Mutating a minibinder against a bacterial NifU domain protein

The target was a bacterial NIF system FeS cluster assembly NifU N-terminal domain-containing protein.

Target sequence: MDRQEAIEFLLDHYENPRNYGPLEEADVSLKGGNPGCADVITMYGRFDEQGRLAQVQWEGEGCTISRAAASYVTELTRGMTAEEIENLSFEDLIEDLGREVVMTRPTCATLALGTLKRGVHEYRMRKLSQQDDAPKQAHEQPQPPQSPQPGSAQ

Starting binder sequence: PSSEEIVRYLLEFLDLFDEVRRHERESGVELSEEDRELIRAMARAFRESPSAEVVEYFRREVRRIIAQ

Folding the sequences together gives this model.
Amino acid sequence: MDRQEAIEFLLDHYENPRNYGPLEEADVSLKGGNPGCADVITMYGRFDEQGRLAQVQWEGEGCTISRAAASYVTELTRGMTAEEIENLSFEDLIEDLGREVVMTRPTCATLALGTLKRGVHEYRMRKLSQQDDAPKQAHEQPQPPQSPQPGSAQ
Amino acid sequence: PSSEEIVRYLLEFLDLFDEVRRHERESGVELSEEDRELIRAMARAFRESPSAEVVEYFRREVRRIIAQ
């Protein structure tokens, strides 16, 4: 994306945010923010019977880059599976948004996708627990995104 | 202006939009239609000529809007 395209993209998303607002009965509803920063973005998602993201919305407060990224992420991820969303590259997102502009504020640029990925990951873990039919311990850590290998973070 | 300067101007310009939005939220007062049209005109002007002059003009207008 060249300079003029980045200007048009960001101003368009400022003036016309896509999919703004909460989503009732969402499968994914997760608030994300950067510590010590006023940016707070909530990502919402609802999967259809084929496991594809049929609805995705966002709301919150943040700088224009955070808001433009959230607006774009809802368009980017619609129709994807949870696995496809979790595998999305932050580097590809930055290229889509306009690297020249957003790389000076990378935490703003990545907040929405990072939040959605975490929410989708939690959704997948809940679905796996339901498939097992085993009683599920409420003590599974809602901490930072966990690897599938407990203890590797030591 | 260099590519780095234009990026800086764009970020400053976008920060001014953020100030207006914050003001509306904190004050509870919606912008007049005249001020909304001004903001659209400033966006068009910046798209045509991303420059320090456009950013400074917009900054003065944002200060007026916030101060009433």

All structures and binding effects described here were inferred by computation, and none was observed in an experiment.

Round 1 mutated aspartate 18 to leucine in the binder's first helix. The starting design, which served as the initial template, could not be placed reliably on the target, so Asp18 had no assignable partners. The mutant ranked worse and was dropped. Its placement was also uncertain, leaving no contacts to explain the result.

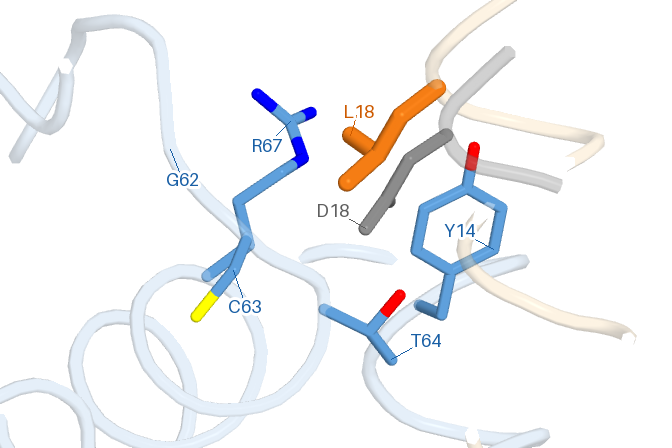
Aspartate 18 to leucine, with the old side chain in gray, the new one in orange, and target Tyr14, Cys63, Thr64 and Arg67 in blue. Only one of the repeated predictions is pictured each time, with dashes for its possible hydrogen bonds; the text counts only contacts that most of the models share.

Round 2 changed the neighbouring phenylalanine 17 to leucine, again with no trustworthy contacts for the old residue. Predicted binding was greatly improved, and this design became the template. The binder now had a defined pose, with its Leu17 against target Tyr14. Both side chains are hydrophobic, so shape was the likely difference: leucine may have fitted beside the tyrosine where a larger, rigid ring could not.

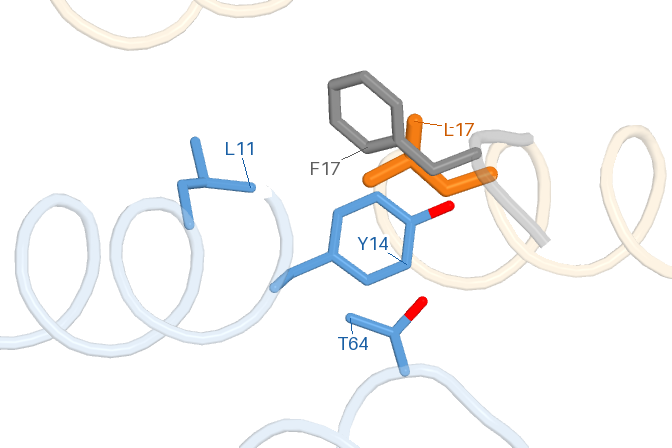
Phenylalanine 17 to leucine, with target Leu11, Tyr14 and Thr64.

Round 3 mutated serine 3 to aspartate near the start of the first helix, where the serine lay against target Arg3. Predicted binding was essentially unchanged, and the template kept its serine. Asp3 rested on the same arginine without forming a salt bridge, which may be why the complementary charge brought no benefit.

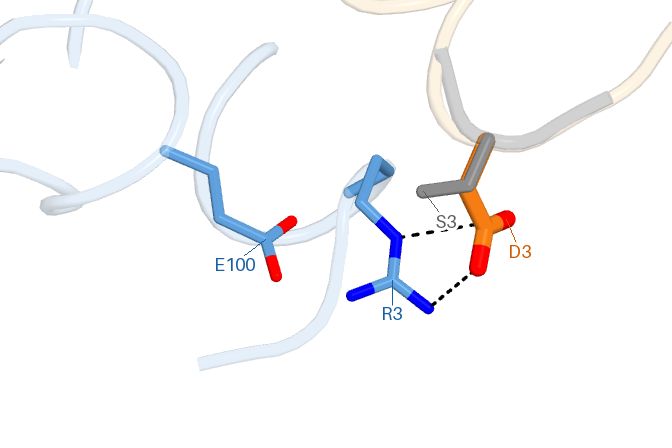
Serine 3 to aspartate, with target Arg3 and Glu100.

In round 4 the mutation was leucine 10 to valine, at a first-helix position touching the hydrophobic target residues Ile7 and Val101. The design ranked about the same and was not kept. Valine reached both partners, and binder Ser3 gained hydrogen bonds to target Arg3 and Glu100. The patch apparently tolerated a smaller nonpolar side chain.

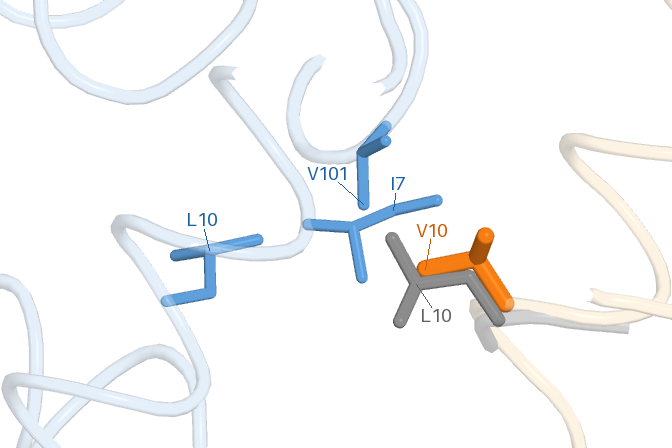
Leucine 10 to valine, with target Ile7, Leu10 and Val101.

Round 5 combined valine 7 to alanine with leucine 10 to tyrosine. Binder Val7 had leaned on target Glu100 and Val101, a helical turn from where binder Leu10 met Ile7 and Val101. The modelled interface deteriorated sharply, and neither mutation was retained. No dependable pose remained. Alanine may have removed useful packing, or tyrosine may have pushed a hydroxyl into a greasy patch, but the two effects could not be separated.

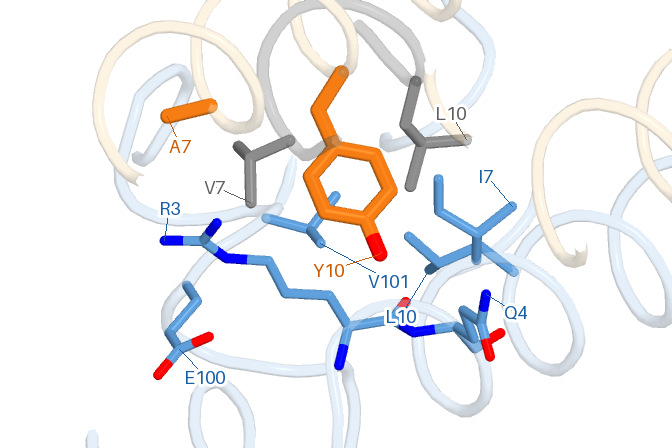
Valine 7 to alanine and leucine 10 to tyrosine, with target Ile7, Leu10, Glu100 and Val101.

Round 6 changed isoleucine 6 to glutamine in the first helix, where the isoleucine sat against target Arg3. This was predicted to diminish binding, so the template stood. Gln6 only grazed the arginine, and binder Leu14 lost contact with target Ile65, although binder Ser3 gained a hydrogen bond to Arg3. Arginine has a hydrocarbon stem, and the compact, branched isoleucine probably supported it better than a flexible side chain did.

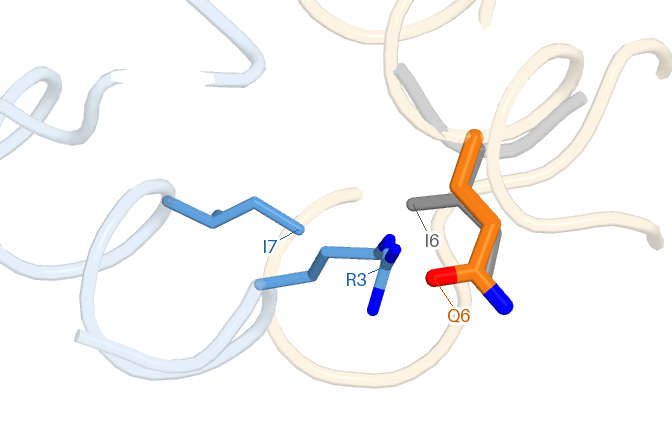
Isoleucine 6 to glutamine, with target Arg3 and Ile7.

Round 7 made two mutations in the second helix, phenylalanine 46 to methionine and arginine 47 to glutamate. Phe46 had covered target Ile7. Arg47 had lain against target Glu8 and Leu11, with salt bridges to Glu8 and Glu15 and a backbone hydrogen bond to Gln4. The pair ranked far worse and was discarded. The binder could no longer be positioned with confidence. Repulsion between the new glutamate and the target's glutamates was a plausible cause, though losing the aromatic ring may also have mattered.

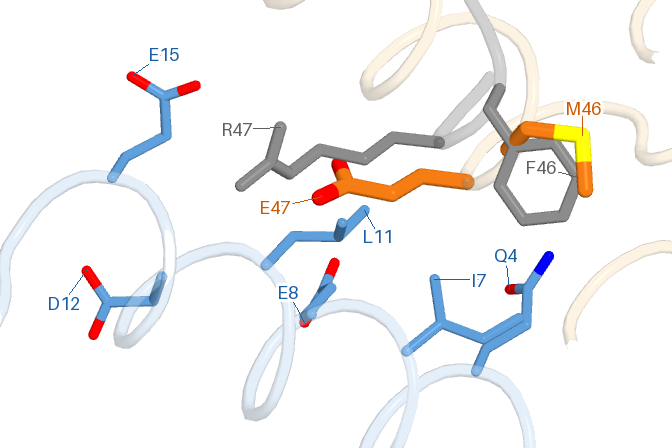
Phenylalanine 46 to methionine and arginine 47 to glutamate, with target Ile7, Glu8, Leu11 and Glu15.

Round 8 mutated leucine 10 to histidine, again at the contact with target Ile7 and Val101. Predicted binding was strongly reduced, and leucine stayed. The binder adopted a different pose, in which His10 touched target Pro106 and Thr107 and hydrogen bonded to Thr110 and the backbone of Pro106. The polar ring probably suited the original hydrophobic patch poorly, and its new hydrogen bonds were no sign of a better design.

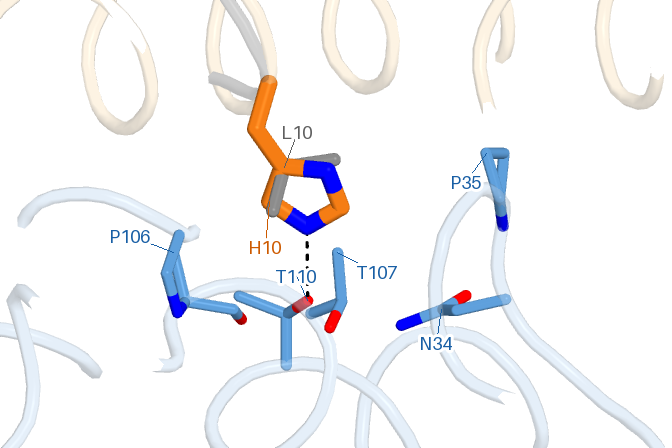
Leucine 10 to histidine, with the template binder laid onto the mutant's pose beside target Pro106, Thr107 and Thr110.

Round 9 changed leucine 10 to phenylalanine, facing the same target Ile7 and Val101. This was predicted to boost binding, and the mutant became the template. Phe10 kept both partners and also reached target Leu10 and Leu11. Elsewhere binder Ser3 gained hydrogen bonding to target Arg3, while binder Phe13 and Pro50 lost their respective contacts with target Leu11 and Ile7, and binder Arg25 lost a salt bridge to target Glu61. Fuller coverage of the hydrophobic patch seemed to outweigh those losses. Set beside valine, histidine and the ambiguous tyrosine result, this suggested that extra size paid off when the side chain stayed entirely nonpolar.

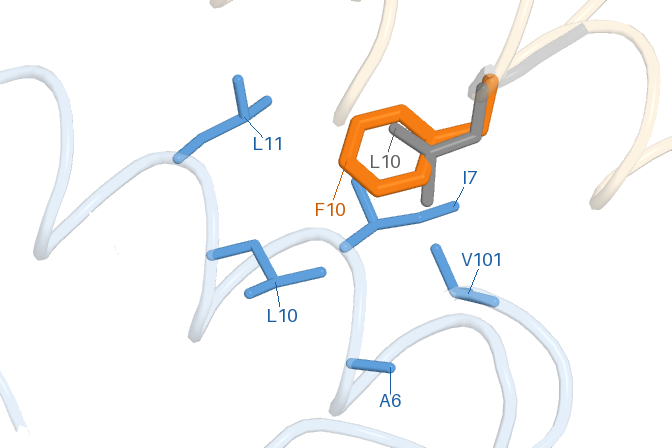
Leucine 10 to phenylalanine, with target Ile7, Leu10, Leu11 and Val101.

Round 10 mutated aspartate 18 to threonine. In the template, Asp18 touched target Cys63 and hydrogen bonded to the side chain and backbone of Thr64. The modelled interface improved, and the mutation was carried forward. Thr18 preserved those interactions, and the backbone of binder Leu14 gained a hydrogen bond to target Thr64. Threonine may have supplied the bonding without the cost of partly burying a charge. The leucine of round 1 could offer no such side-chain bonds, though it was tried in a different template.

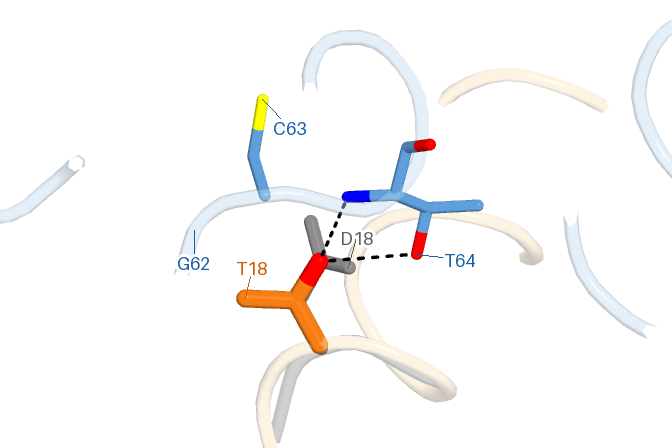
Aspartate 18 to threonine, with target Gly62, Cys63 and Thr64.

Round 11 changed isoleucine 6 to methionine, at the contact with target Arg3. The mutation was expected to hurt considerably and was rejected. The pose became uncertain, so contacts gave no explanation. Since polar glutamine and nonpolar methionine both fell short, isoleucine's branched shape seemed to matter beyond its hydrophobicity.

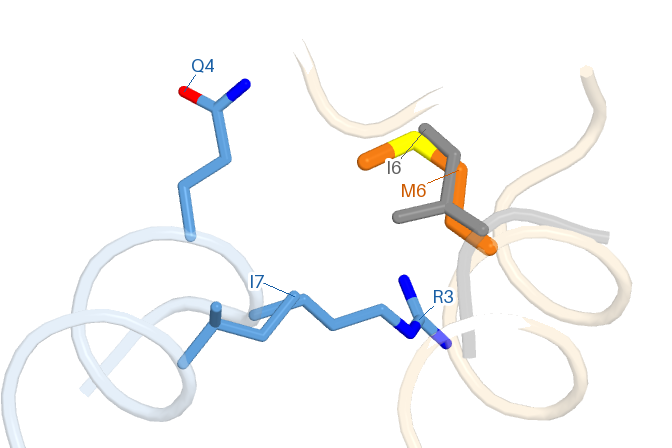
Isoleucine 6 to methionine, with target Arg3, Gln4 and Ile7.

Round 12 paired alanine 43 to isoleucine with arginine 47 to lysine in the second helix. Ala43 had scarcely reached target Leu11 and Glu15, while Arg47 had formed salt bridges with target Glu8 and Glu15. The design ranked better, and both mutations entered the template. Ile43 now packed against Leu11 and Glu15, and Lys47 kept the arginine's contacts except the salt bridge to Glu8. Filling the space beside alanine while preserving a positive charge was a reasonable explanation, but neither mutation was tested alone.

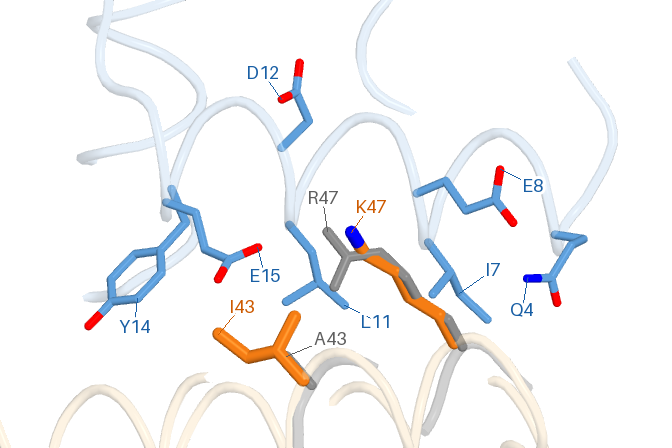
Alanine 43 to isoleucine and arginine 47 to lysine, with target Gln4, Glu8, Leu11 and Glu15.

Round 13 combined valine 7 to lysine with arginine 40 to tyrosine. Val7 sat against target Arg3 and Glu100 in this template, and Arg40, in the second helix, just brushed target Glu15. Predicted binding was greatly reduced, and the template was retained. Lys7 contacted target Glu100 and Val101 without a salt bridge, Tyr40 settled against Glu15, and binder Ser3 lost its hydrogen bond to Glu100. A long, positive side chain near target Arg3 may have disturbed that end of the interface, although the tyrosine could have shared the blame.

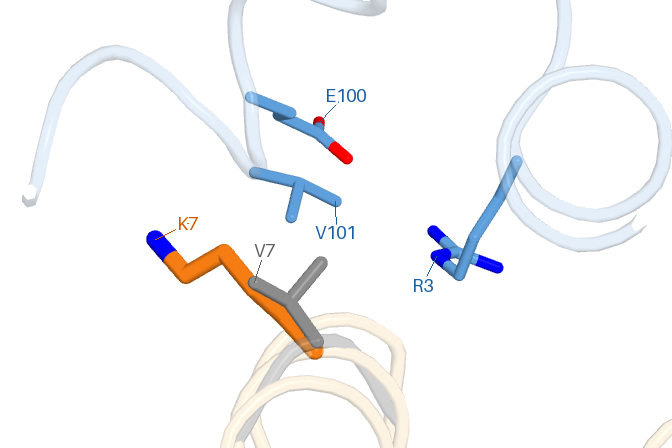
Valine 7 to lysine, with target Arg3, Glu100 and Val101.

Round 14 mutated leucine 14 to tyrosine in the middle of the first helix. Leu14 had nestled against target Thr64 and Ile65, with its backbone hydrogen bonded to Thr64. The mutant ranked far worse and was set aside. It had no reliable placement, possibly because the site could not accommodate so large a ring.

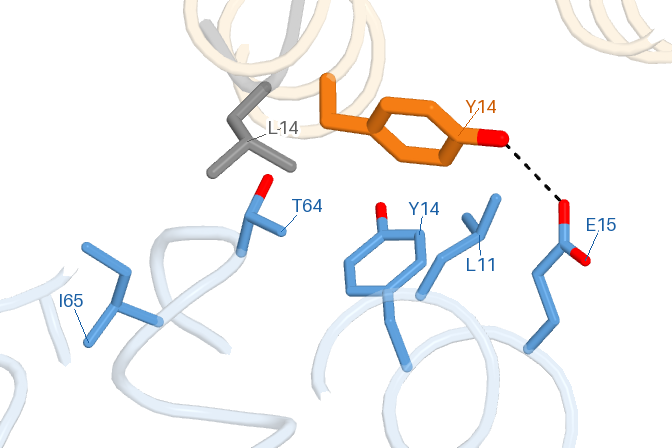
Leucine 14 to tyrosine, with target Leu11, Tyr14, Thr64 and Ile65.

Round 15 changed leucine 14 to phenylalanine, at the same contact with target Thr64 and Ile65. The modelled interface deteriorated severely, and leucine stayed. Phe14 touched both residues and also target Leu10, Leu11 and Tyr14, but its backbone bond to Thr64 was gone. Binder Thr18 lost a hydrogen bond to Thr64, binder Ile43 came away from target Leu11, and binder Val7 shifted from target Glu100 to Val101. The ring probably gained its contacts by displacing its neighbours. Both aromatic mutations therefore pointed to bulk as the problem.

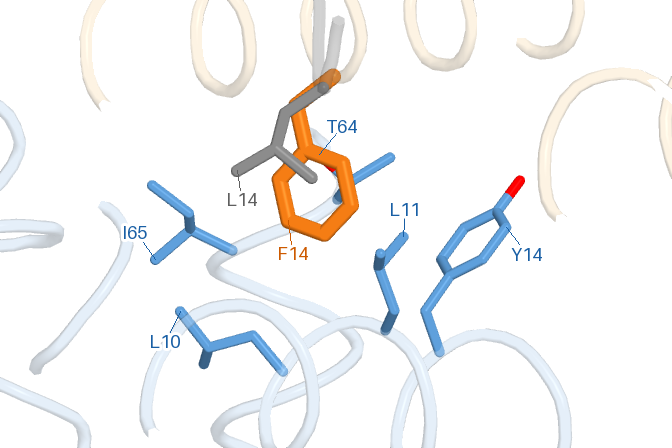
Leucine 14 to phenylalanine, with target Leu10, Leu11, Tyr14, Thr64 and Ile65.

In round 16 the mutation was arginine 21 to alanine, farther along the first helix. Arg21 had lain against target Tyr14 and Arg67 and formed a salt bridge with Glu61, while sitting close to the like charge of Arg67. The change was predicted to diminish binding and was not adopted. Ala21 kept only a glancing contact with Tyr14. The salt bridge and packing were apparently worth more than any relief from repulsion.

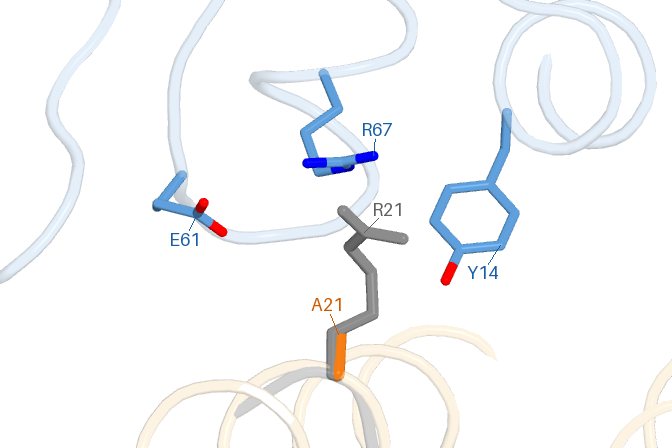
Arginine 21 to alanine, with target Tyr14, Glu61 and Arg67.

Round 17 joined valine 7 to lysine with arginine 21 to methionine. Val7 had touched target Arg3 and Glu100, and Arg21 had engaged target Tyr14, Glu61 and Arg67. Together the mutations were expected to hurt badly, and neither was kept. No convincing pose emerged. Methionine could not have replaced the salt bridge, and Lys7 had already appeared in a poorly ranked pair, but their separate effects remained unknown.

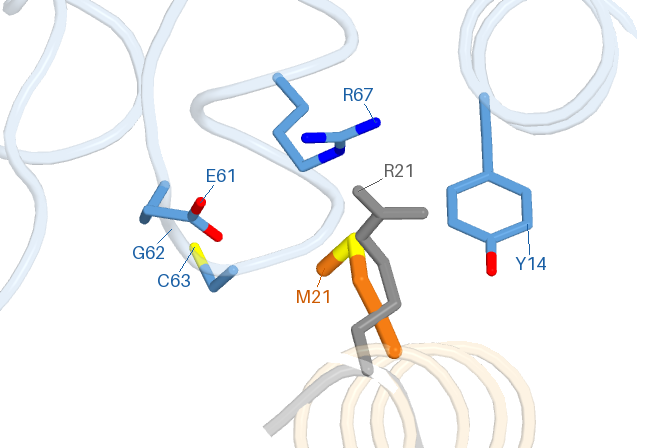
Arginine 21 to methionine, with target Tyr14, Glu61 and Arg67.

The best design overall was the template from round 12. It carried leucine 10 to phenylalanine, phenylalanine 17 to leucine, aspartate 18 to threonine, alanine 43 to isoleucine and arginine 47 to lysine. It ranked far better than the start, and its interface was predicted with confidence.

Final binder sequence: PSSEEIVRYFLEFLDLLTEVRRHERESGVELSEEDRELIRAMIRAFKESPSAEVVEYFRREVRRIIAQ

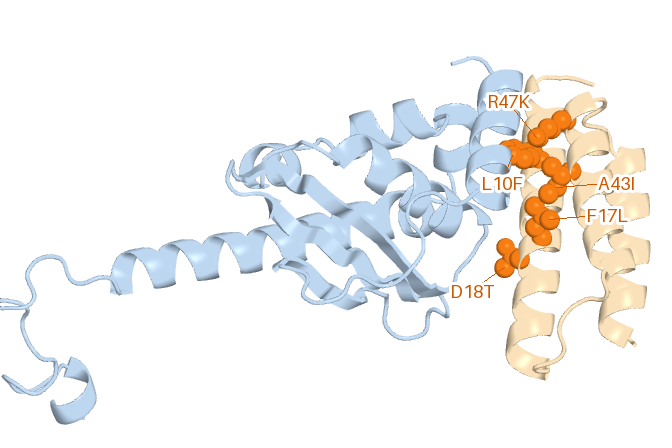
The whole final complex, with the target in pale blue, the binder in pale orange and the side chains that differ from the start as orange spheres.

The predictions favored a binder whose first helix presented hydrophobic side chains of well-matched sizes. Phenylalanine suited position 10, over target Ile7, Leu10, Leu11 and Val101. Leucine suited position 14, against target Thr64 and Ile65, and position 17, against target Tyr14. Binder Ile6 and Val7 supplied branched side chains beside target Arg3. In the final model, binder Phe13 and Ile43 added packing on target Leu11, and binder Phe46 on target Ile7.

Around that core, the predictions favored a small, neutral hydrogen-bonding residue at position 18 for target Thr64, and a long positive side chain at 21 for target Glu61. A positive charge at 47, facing target Glu8 and Glu15, also appeared useful, although that evidence came from paired mutations. The final model had further salt bridges from binder Asp15 to target Arg105 and from binder Arg25 to target Glu61, neither of which was probed by mutation.

The predictions argued against aromatic rings at binder positions 14 and 17, a polar ring at 10, flexible unbranched replacements at 6, leucine at 18 and shortening Arg21 to alanine. Less certainly, because these were only tried in pairs, they also argued against replacing Val7 with alanine or lysine and against reversing the charge at 47.